# Tuning a minibinder against a Bacteroidota biotin ligase

The starting design is a 67-residue minibinder that lays two helices and their connecting loop against biotin--[acetyl-CoA-carboxylase] ligase from Bacteroidota. Every structure and binding effect here is computed rather than measured.

Target: METLFMGRNIIFLPRVNSTNSYAIEMLKNVNLAEGTVVHTAEQTNGKGQRGSVWNTEKTSNLTASLVIKPTFLNLKNQHYLYQISALACYDVLAELLDTSQFDIKIKWPNDILVNKQKVAGILIENHVTNSKLSWSVVGIGLNVNQTIFDEGFNASSLKLALGKEVDIDNVLQLLCKHFEKYYLQLKNNKFDQIKAEYLKHFFRLNNWMDFEIEGIVKTMYIAGVSDEGMLWLKDKNDRPYYMDVKQLKWLY

Starting design: NKERIRAVLQNLLNYLKRKVRQLKDDIDGGDGDDDDDDTGLTPEELIEIAEQMIPEVKEDLKQLDQQ

The two are predicted to dock like this:
């Protein structure tokens, strides 16, 4: 499992507030190599200390930030960073799970589902200088060995799906491999190929769904994503709507 | 920690140079060169990308030494 650069420098932190915040602070002060990965065993994101012996599984996930310098990418196309990140997470899961038994989908814009339960999430933070992407920090959380989730979280993990513990370092290696694959395709201007692959795995594509939009429940057809990365919906009169993530809530 | 960051950048630079040589040798030898990395790119495309990255890493090293 060999990469050109992704994951060749790994910074492991036993515990941190946020791997994204750590990577961003380092980038402000030092010139980190592209492909640097910051990962942690525990991200404390405002939660209390729940490290008791009988509640230890919550720290068994992959929490990583991938440092990239996508200076080649026009700002209008920055949403492709979410598409390639989602595809990388999809490919990690598809390599580890039997896709004839597990339904793996990308829920726009930043969730990956296994049998309609969230297994991975993406948060990308971009730094723009002179109208260029000087660096991006791609935060990825992937539920590997966690088996207990807070009430109301519709979530799962690789361990719950496979019935056995999974090596987190192997998951990180697969993530770096698959992310680099799509990042290199993006650098080689394969935009249509990336979008086509992304849409193959798009949650509920070409189906009607209920959404909450401006406080009103509406049934909308999911037509895809726009060239600008917006969710493309149609109503019952075939009128198009282009939505940002904050404009709607998925009701499924 | 400048010293650790310098070592990482130098190792990456050395690796990229070695990878370019390996890919070129495989193409010229007419054998064994394949897409085992599964990038969806040809060896020629990988060489082009790696060759573009080499000066970027060299610039990163230069800037690190200037801090």
């Amino acid at each position: 499992m060999e990469t050109l650069f992704m994951g060749r420098n790994i910074i492991f932190l036993p515990r941190v507030n946020s791997t994204n915040s750590y990577a961003i602070e380092m980038l402000k002060n030092v010139n980190l190599a592209e492909g640097t990965v910051v990962h942690t065993a525990e991200q404390t994101n405002g939660k209390g200390q729940r490290g008791s012996v009988w509640n230890t599984e919550k720290t068994s996930n992959l929490t990583a930030s991938l440092v990239i310098k996508p200076t080649f990418l026009n700002l209008k196309n920055q949403h492709y960073l979410y598409q390639i990140s989602a595809l990388a997470c999809y490919d990690v899961l598809a390599e580890l799970l039997d896709t004839s038994q597990f339904d793996i989908k990308i829920k726009w814009p930043n969730d990956i589902l296994v049998n309609k339960q969230k297994v991975a999430g993406i948060l990308i933070e971009n730094h723009v200088t002179n109208s260029k992407l000087s660096w991006s920090v791609v935060g990825i959380g992937l539920n590997v060995n966690q088996t207990i989730f807070d009430e109301g979280f519709n979530a799962s993990s690789l361990k719950l799906a496979l019935g056995k513990e999974v090596d987190i370092d192997n998951v990180l290696q697969l993530l770096c491999k698959h992310f680099e694959k799509y990042y290199l395709q993006l650098k080689n201007n394969k935009f249509d190929q990336i979008k086509a692959e992304y849409l193959k795995h798009f949650f509920r594509l070409n189906n009607w769904m209920d959404f909450e939009i401006e406080g009103i429940v509406k049934t909308m057809y999911i037509a895809g994503v726009s060239d600008e990365g917006m969710l493309w919906l149609k109503d019952k009169n075939d009128r198009p709507y282009y939505m940002d993530v904050k404009q709607l809530k998925w009701l499924y | 920690n400048k010293e650790r960051i310098r070592a990482v950048l130098q190792n990456l630079l050395n690796y990229l140079k070695r990878k370019v040589r390996q890919l070129k040798d495989d193409i010229d030898g007419g054998d064994g060169d394949d897409d085992d990395d599964d990038t969806g790119l040809t060896p020629e495309e990988l060489i082009e990308i790696a060759e573009q990255m080499i000066p970027e890493v060299k610039e990163d090293l230069k800037q690190l030494d200037q801090q």

Helix 1 covers the target's N-terminal stretch and reaches target V30 and A33. The loop meets target Q185 and K190, and helix 2 runs from target L184 and N188 past F5 to K69. Each mutant is built on the template, meaning the best design so far, and compared with it. Replaced positions always belong to the binder.

## Contacts around target F5 and L184

The first mutant combines L to Y at position 12, L to S at 41 and E to L at 45. L12 packs on target F5, L41 rests on target L184, N188 and K190, and E45 bonds to the last two. The combination seems to diminish predicted affinity, and no reliable pose emerges. Losing both a hydrophobic contact and a salt bridge near target K190 is a plausible cause.

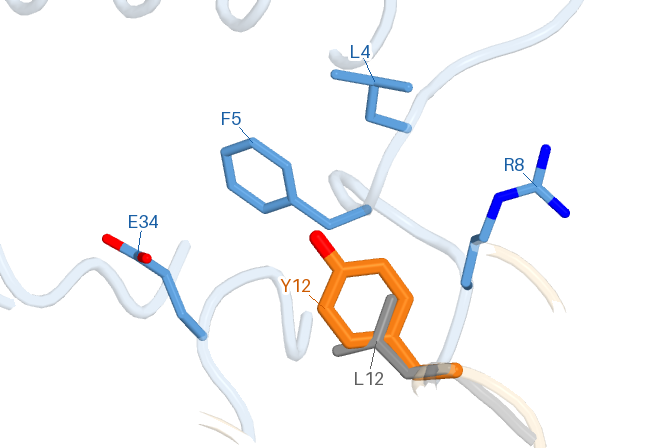
L to Y at position 12, overlaid on the earlier pose, with the old side chain gray, the new one orange and target L4, F5, R8 and E34 blue. Each close-up shows one of several predicted models, with close polar atoms joined by dashes; the discussion ignores those that don't recur across predictions.

Next come G to Q at position 40, whose backbone hydrogen-bonds to target K190, and M to F at 53, which touches target F5. The change seems to hurt predicted binding. The binder's placement becomes uncertain, so contacts cannot tell us which replacement is responsible.

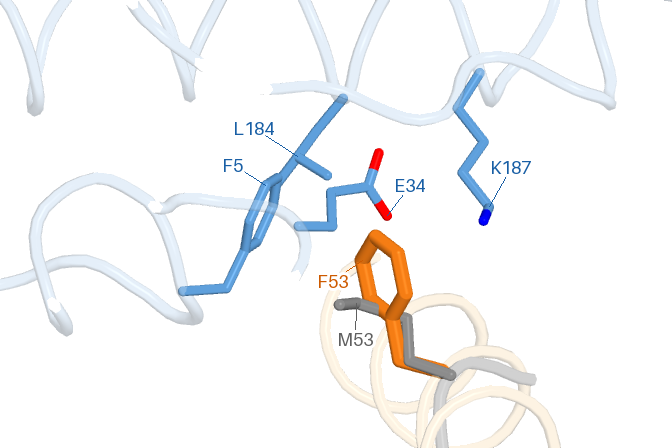
M to F at position 53, beside target F5, L184 and K187.

Now take R to Y at position 4, I to D at 49 and Q to D at 67. R4 has no steady partner and Q67 only brushes target N29 and V30, while I49 packs on target L184 and K187. With these included, the binder is predicted to underperform the template. There is again no trustworthy pose, though a charge against target L184 could be costly.

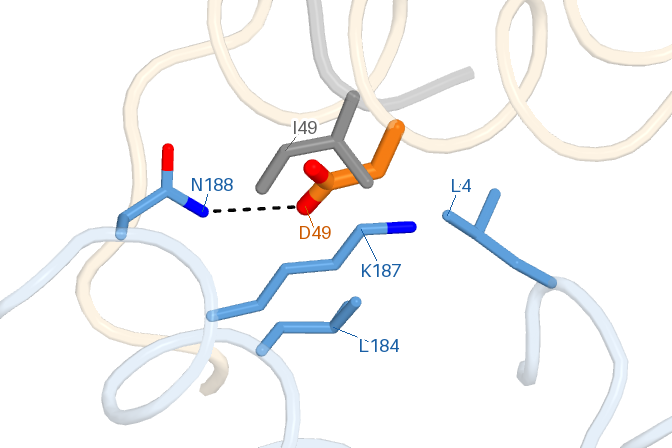
I to D at position 49, near target L184, K187 and N188.

## The target's N-terminus and the N188/K190 edge

The following mutant carries Y to H at position 15, D to E at 60 and L to V at 64. Y15 packs on target L4 and R8 and hydrogen-bonds to R8 and the T3 backbone. D60 engages target N31 and K69, and L64 makes no lasting contact. The set seems to enhance predicted affinity greatly, and it becomes the template. H15 keeps the tyrosine's contacts and adds target E2, while E60 keeps the K69 salt bridge but lets go of N31. The smaller ring may fit better, although no replacement is tested alone.

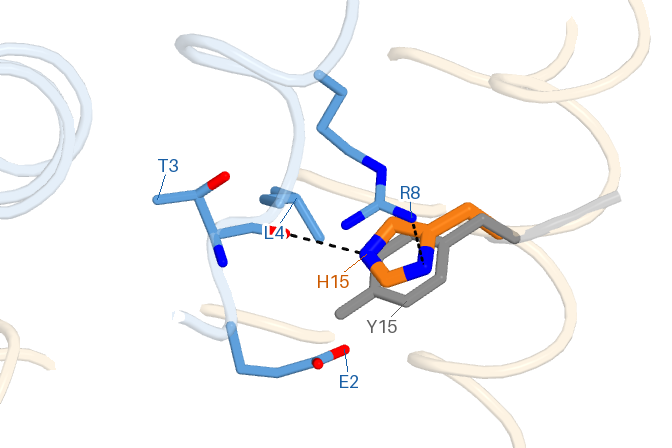
Y to H at position 15, among target E2, T3, L4 and R8.

Then we have R to M at position 4, still without a partner, and E to D at 45, which bonds to target N188 and K190. The change seems to hurt badly in the prediction. M4 finds no steady contact either, and D45 only grazes N188. Aspartate keeps the charge but is probably too short to reach K190.

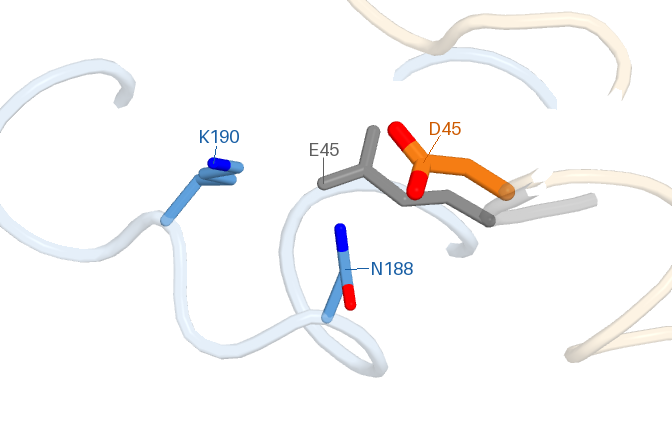
E to D at position 45, with target N188 and K190.

Another mutant pairs L to Y at position 12, over target F5, with H to W at 15, against target E2 through L4 and R8. With both included, the binder is expected to fall far behind the template. Y12 still touches F5, but W15 trades its hydrogen bonds to T3 and R8 for one to the L4 backbone. Distant bonds to target Q185 and N188 also disappear, suggesting that the added bulk shifts the whole binder.

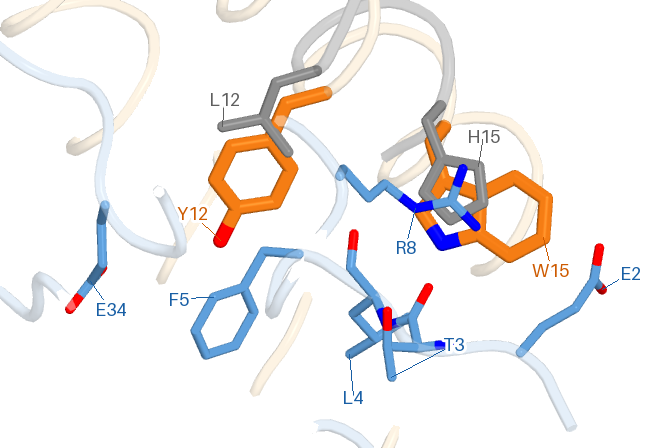
H to W at position 15 and L to Y at 12, near target T3, L4, F5 and R8.

Consider L to G at position 9, which packs on target A33, with E to Q at 45, the partner of target N188 and K190. The pair seems to diminish modelled affinity sharply. G9 loses its contact, Q45 merely skims N188, and binder E56 loses a salt bridge to target K187. Glutamine has the length but lacks the charge, and glycine may also loosen helix 1.

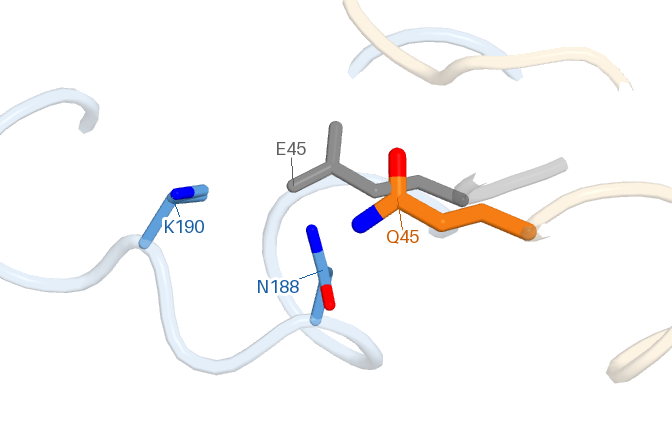
E to Q at position 45, with target N188 and K190.

The next replacements are H to Y at position 15 and E to N at 45, residues that hold the target's N-terminus and N188/K190 respectively. The change seems to hurt predicted binding severely, leaving no dependable pose. Asparagine is both short and neutral, so it probably cannot stand in for the salt bridge.

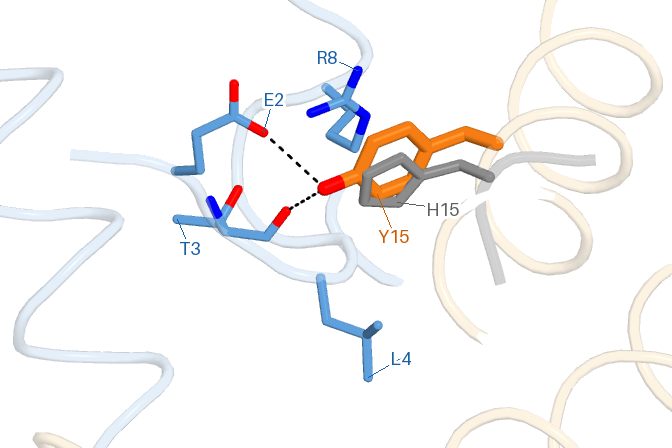
H to Y at position 15, among target E2, T3, L4 and R8.

## The target's 30s segment and the K187 face

Now try L to F at position 9, on target A33, and I to T at 49, on target L184 and K187. With these included, the binder is predicted to outbind the template, so both carry forward. F9 spreads across target N31, L32 and A33. T49 still packs on K187 and hydrogen-bonds to target N188, a bond that binder E45 gives up. A small hydroxyl side chain may suit this partly polar spot, though F9 could contribute too.

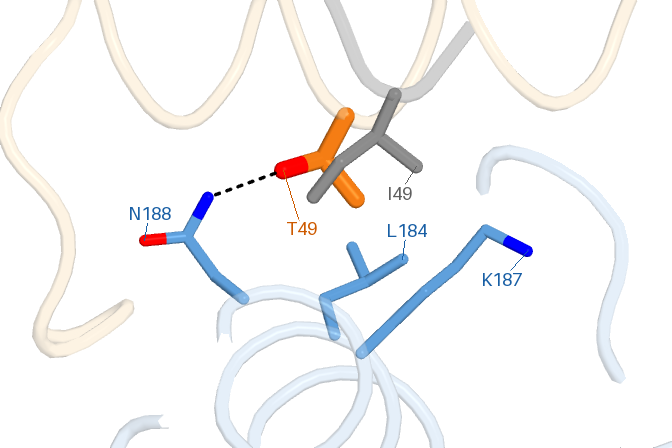
I to T at position 49, with target L184, K187 and N188.

Next are I to L at position 5, L to S at 46 and Q to K at 52. I5 packs on target V30, L46 brushes target L184, and Q52 has no steady contact. The trio seems to diminish predicted affinity. L5 moves to target N31, neither S46 nor K52 engages, and binder T49 stops packing on target K187. Weaker hydrophobic packing may be the cause.

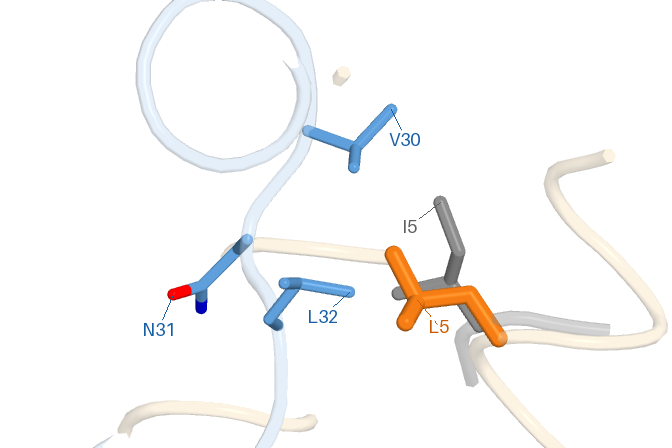
I to L at position 5, near target V30, N31 and L32.

Another mutant has D to E at position 38, L to E at 46 and E to I at 60. D38 and L46 lightly touch target K181 and L184 respectively, while E60 bonds to target N31 and K69. The change seems to hurt a great deal in the model, which settles on no clear pose. Isoleucine cannot pair with K69, and E46 brings charge near a hydrophobic residue, so either may be at fault.

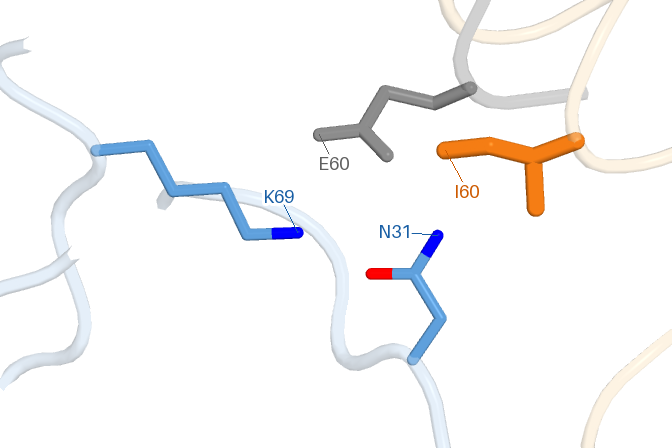
E to I at position 60, with target N31 and K69.

H to Y at position 15, against target E2 through L4 and R8, now comes with E to Q at 56, which sits near target E34 and forms a salt bridge with K187. With this pair included, the binder is expected to trail the template. Y15 hydrogen-bonds to E2 and the T3 backbone, but Q56 only grazes target T71 and K187. The lost salt bridge may outweigh any relief from repulsion by E34.

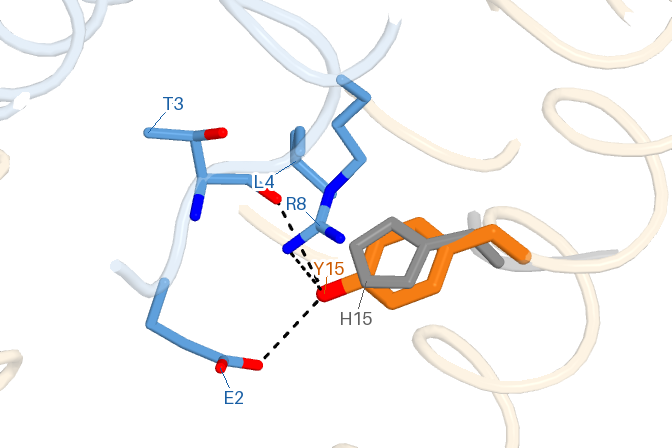
H to Y at position 15, with target E2, T3, L4 and R8.

Then come K to M at position 19, E to R at 45 and E to K at 56. K19 packs on target L4, and the glutamates pair with target K190 and K187. The set seems to diminish predicted affinity drastically, and no credible pose remains. Two charge reversals facing lysines are the likely reason.

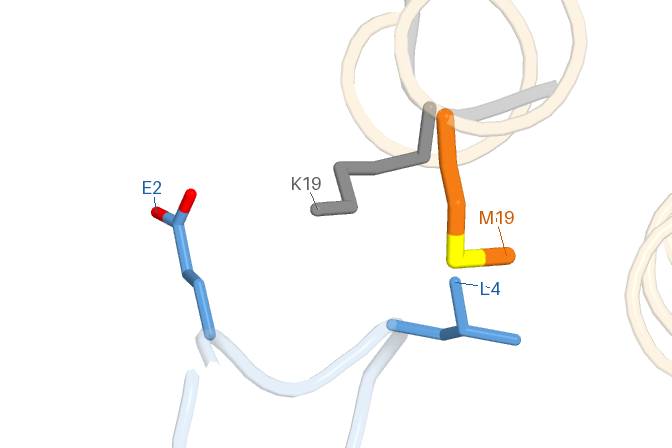
K to M at position 19, overlaid on the earlier pose near target E2 and L4.

## Helix 2 from target Y183 to K69

Take F to L at position 9, which covers target N31 through A33, with M to F at 53, on target F5. The change seems to help predicted binding, and this mutant becomes the template. L9 touches only A33, but binder I5 shifts onto target L32 and A33. F53 bridges target F5, Y183, L184 and K187, so the ring probably fills this patch better. Its earlier poor showing may reflect Q40 or the different template.

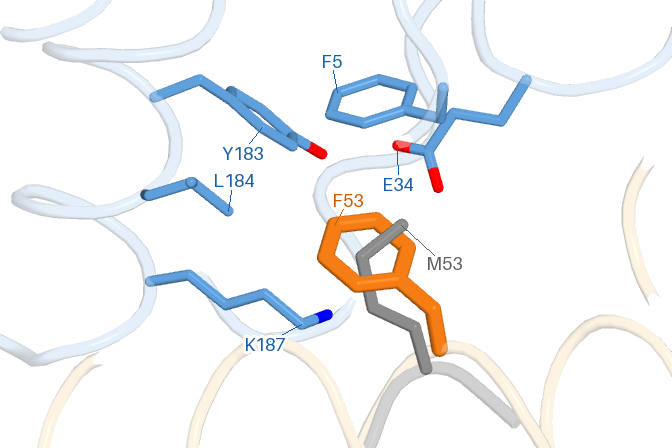
M to F at position 53, among target F5, Y183, L184 and K187.

Next, R to G at position 18, which has no steady contact, joins F to L at 53, in that same patch. With both included, the binder is predicted to underperform the template. L53 touches target L4, F5 and K187 but misses Y183 and L184. This supports a role for the ring, although G18 could also weaken helix 1.

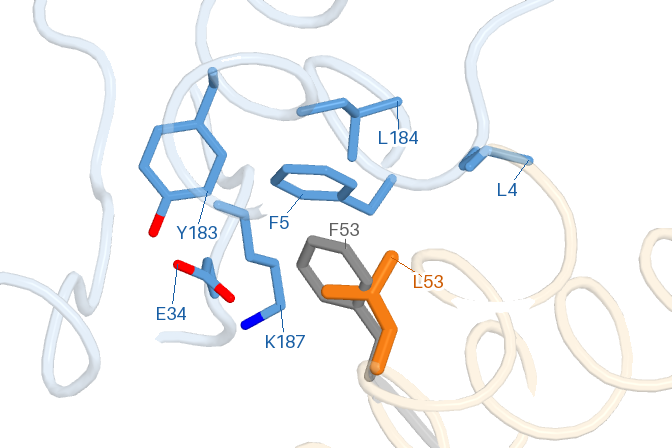
F to L at position 53, near target L4, F5, Y183, L184 and K187.

Now pair L to Q at position 46, which brushes target L184, with E to D at 60, the partner of target K69. These seem to diminish computed affinity. Q46 makes no steady contact, while D60 keeps the salt bridge and adds bonds to target N31. Binder I5 slides from target L32 and A33 back to V30, but the contacts do not clearly explain the loss.

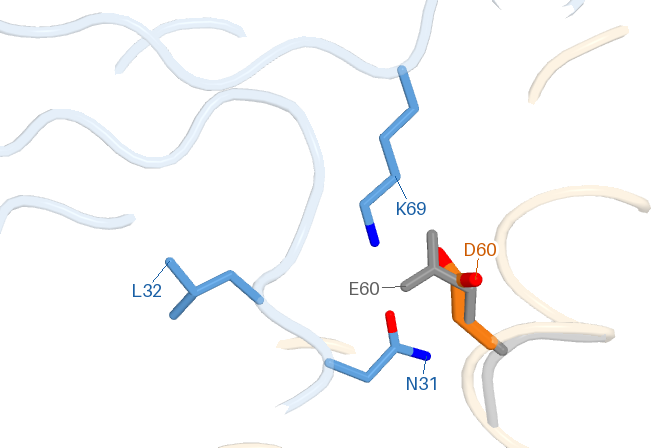
E to D at position 60, with target N31, L32 and K69.

## What this target wants

The best design carries H15, T49, F53, E60 and V64. It has a confidently modelled interface and is predicted to bind far better than the start.

Final design: NKERIRAVLQNLLNHLKRKVRQLKDDIDGGDGDDDDDDTGLTPEELIETAEQFIPEVKEELKQVDQQ

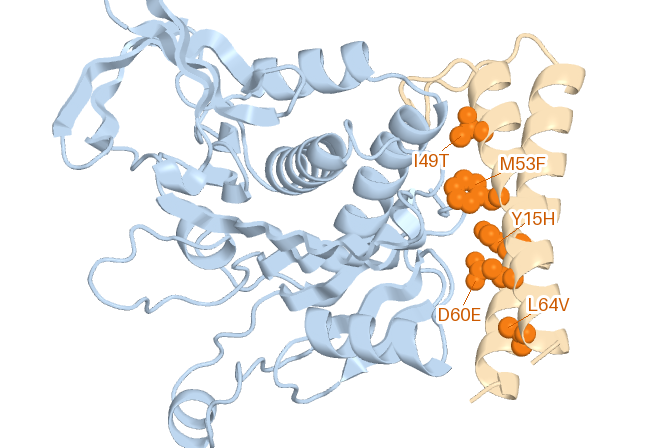
The final complex, with the target pale blue, the binder pale orange and side chains that differ from the start as orange spheres.

The predictions favor a hydrophobic center, with binder L12 and F53 on target F5, L16 on target L4, I5 and L9 by target A33, and L41 on target L184. At the edges they favor a compact hydrogen-bonding ring at position 15, threonine at 49 for target N188, and glutamates at 45, 56 and 60 facing target K190, K187 and K69.

They disfavor shortening, neutralizing or reversing E45, along with larger rings at 12 and 15, polar residues at 46 and glycine in helix 1. Since every mutant combines replacements, each single-position preference remains an inference.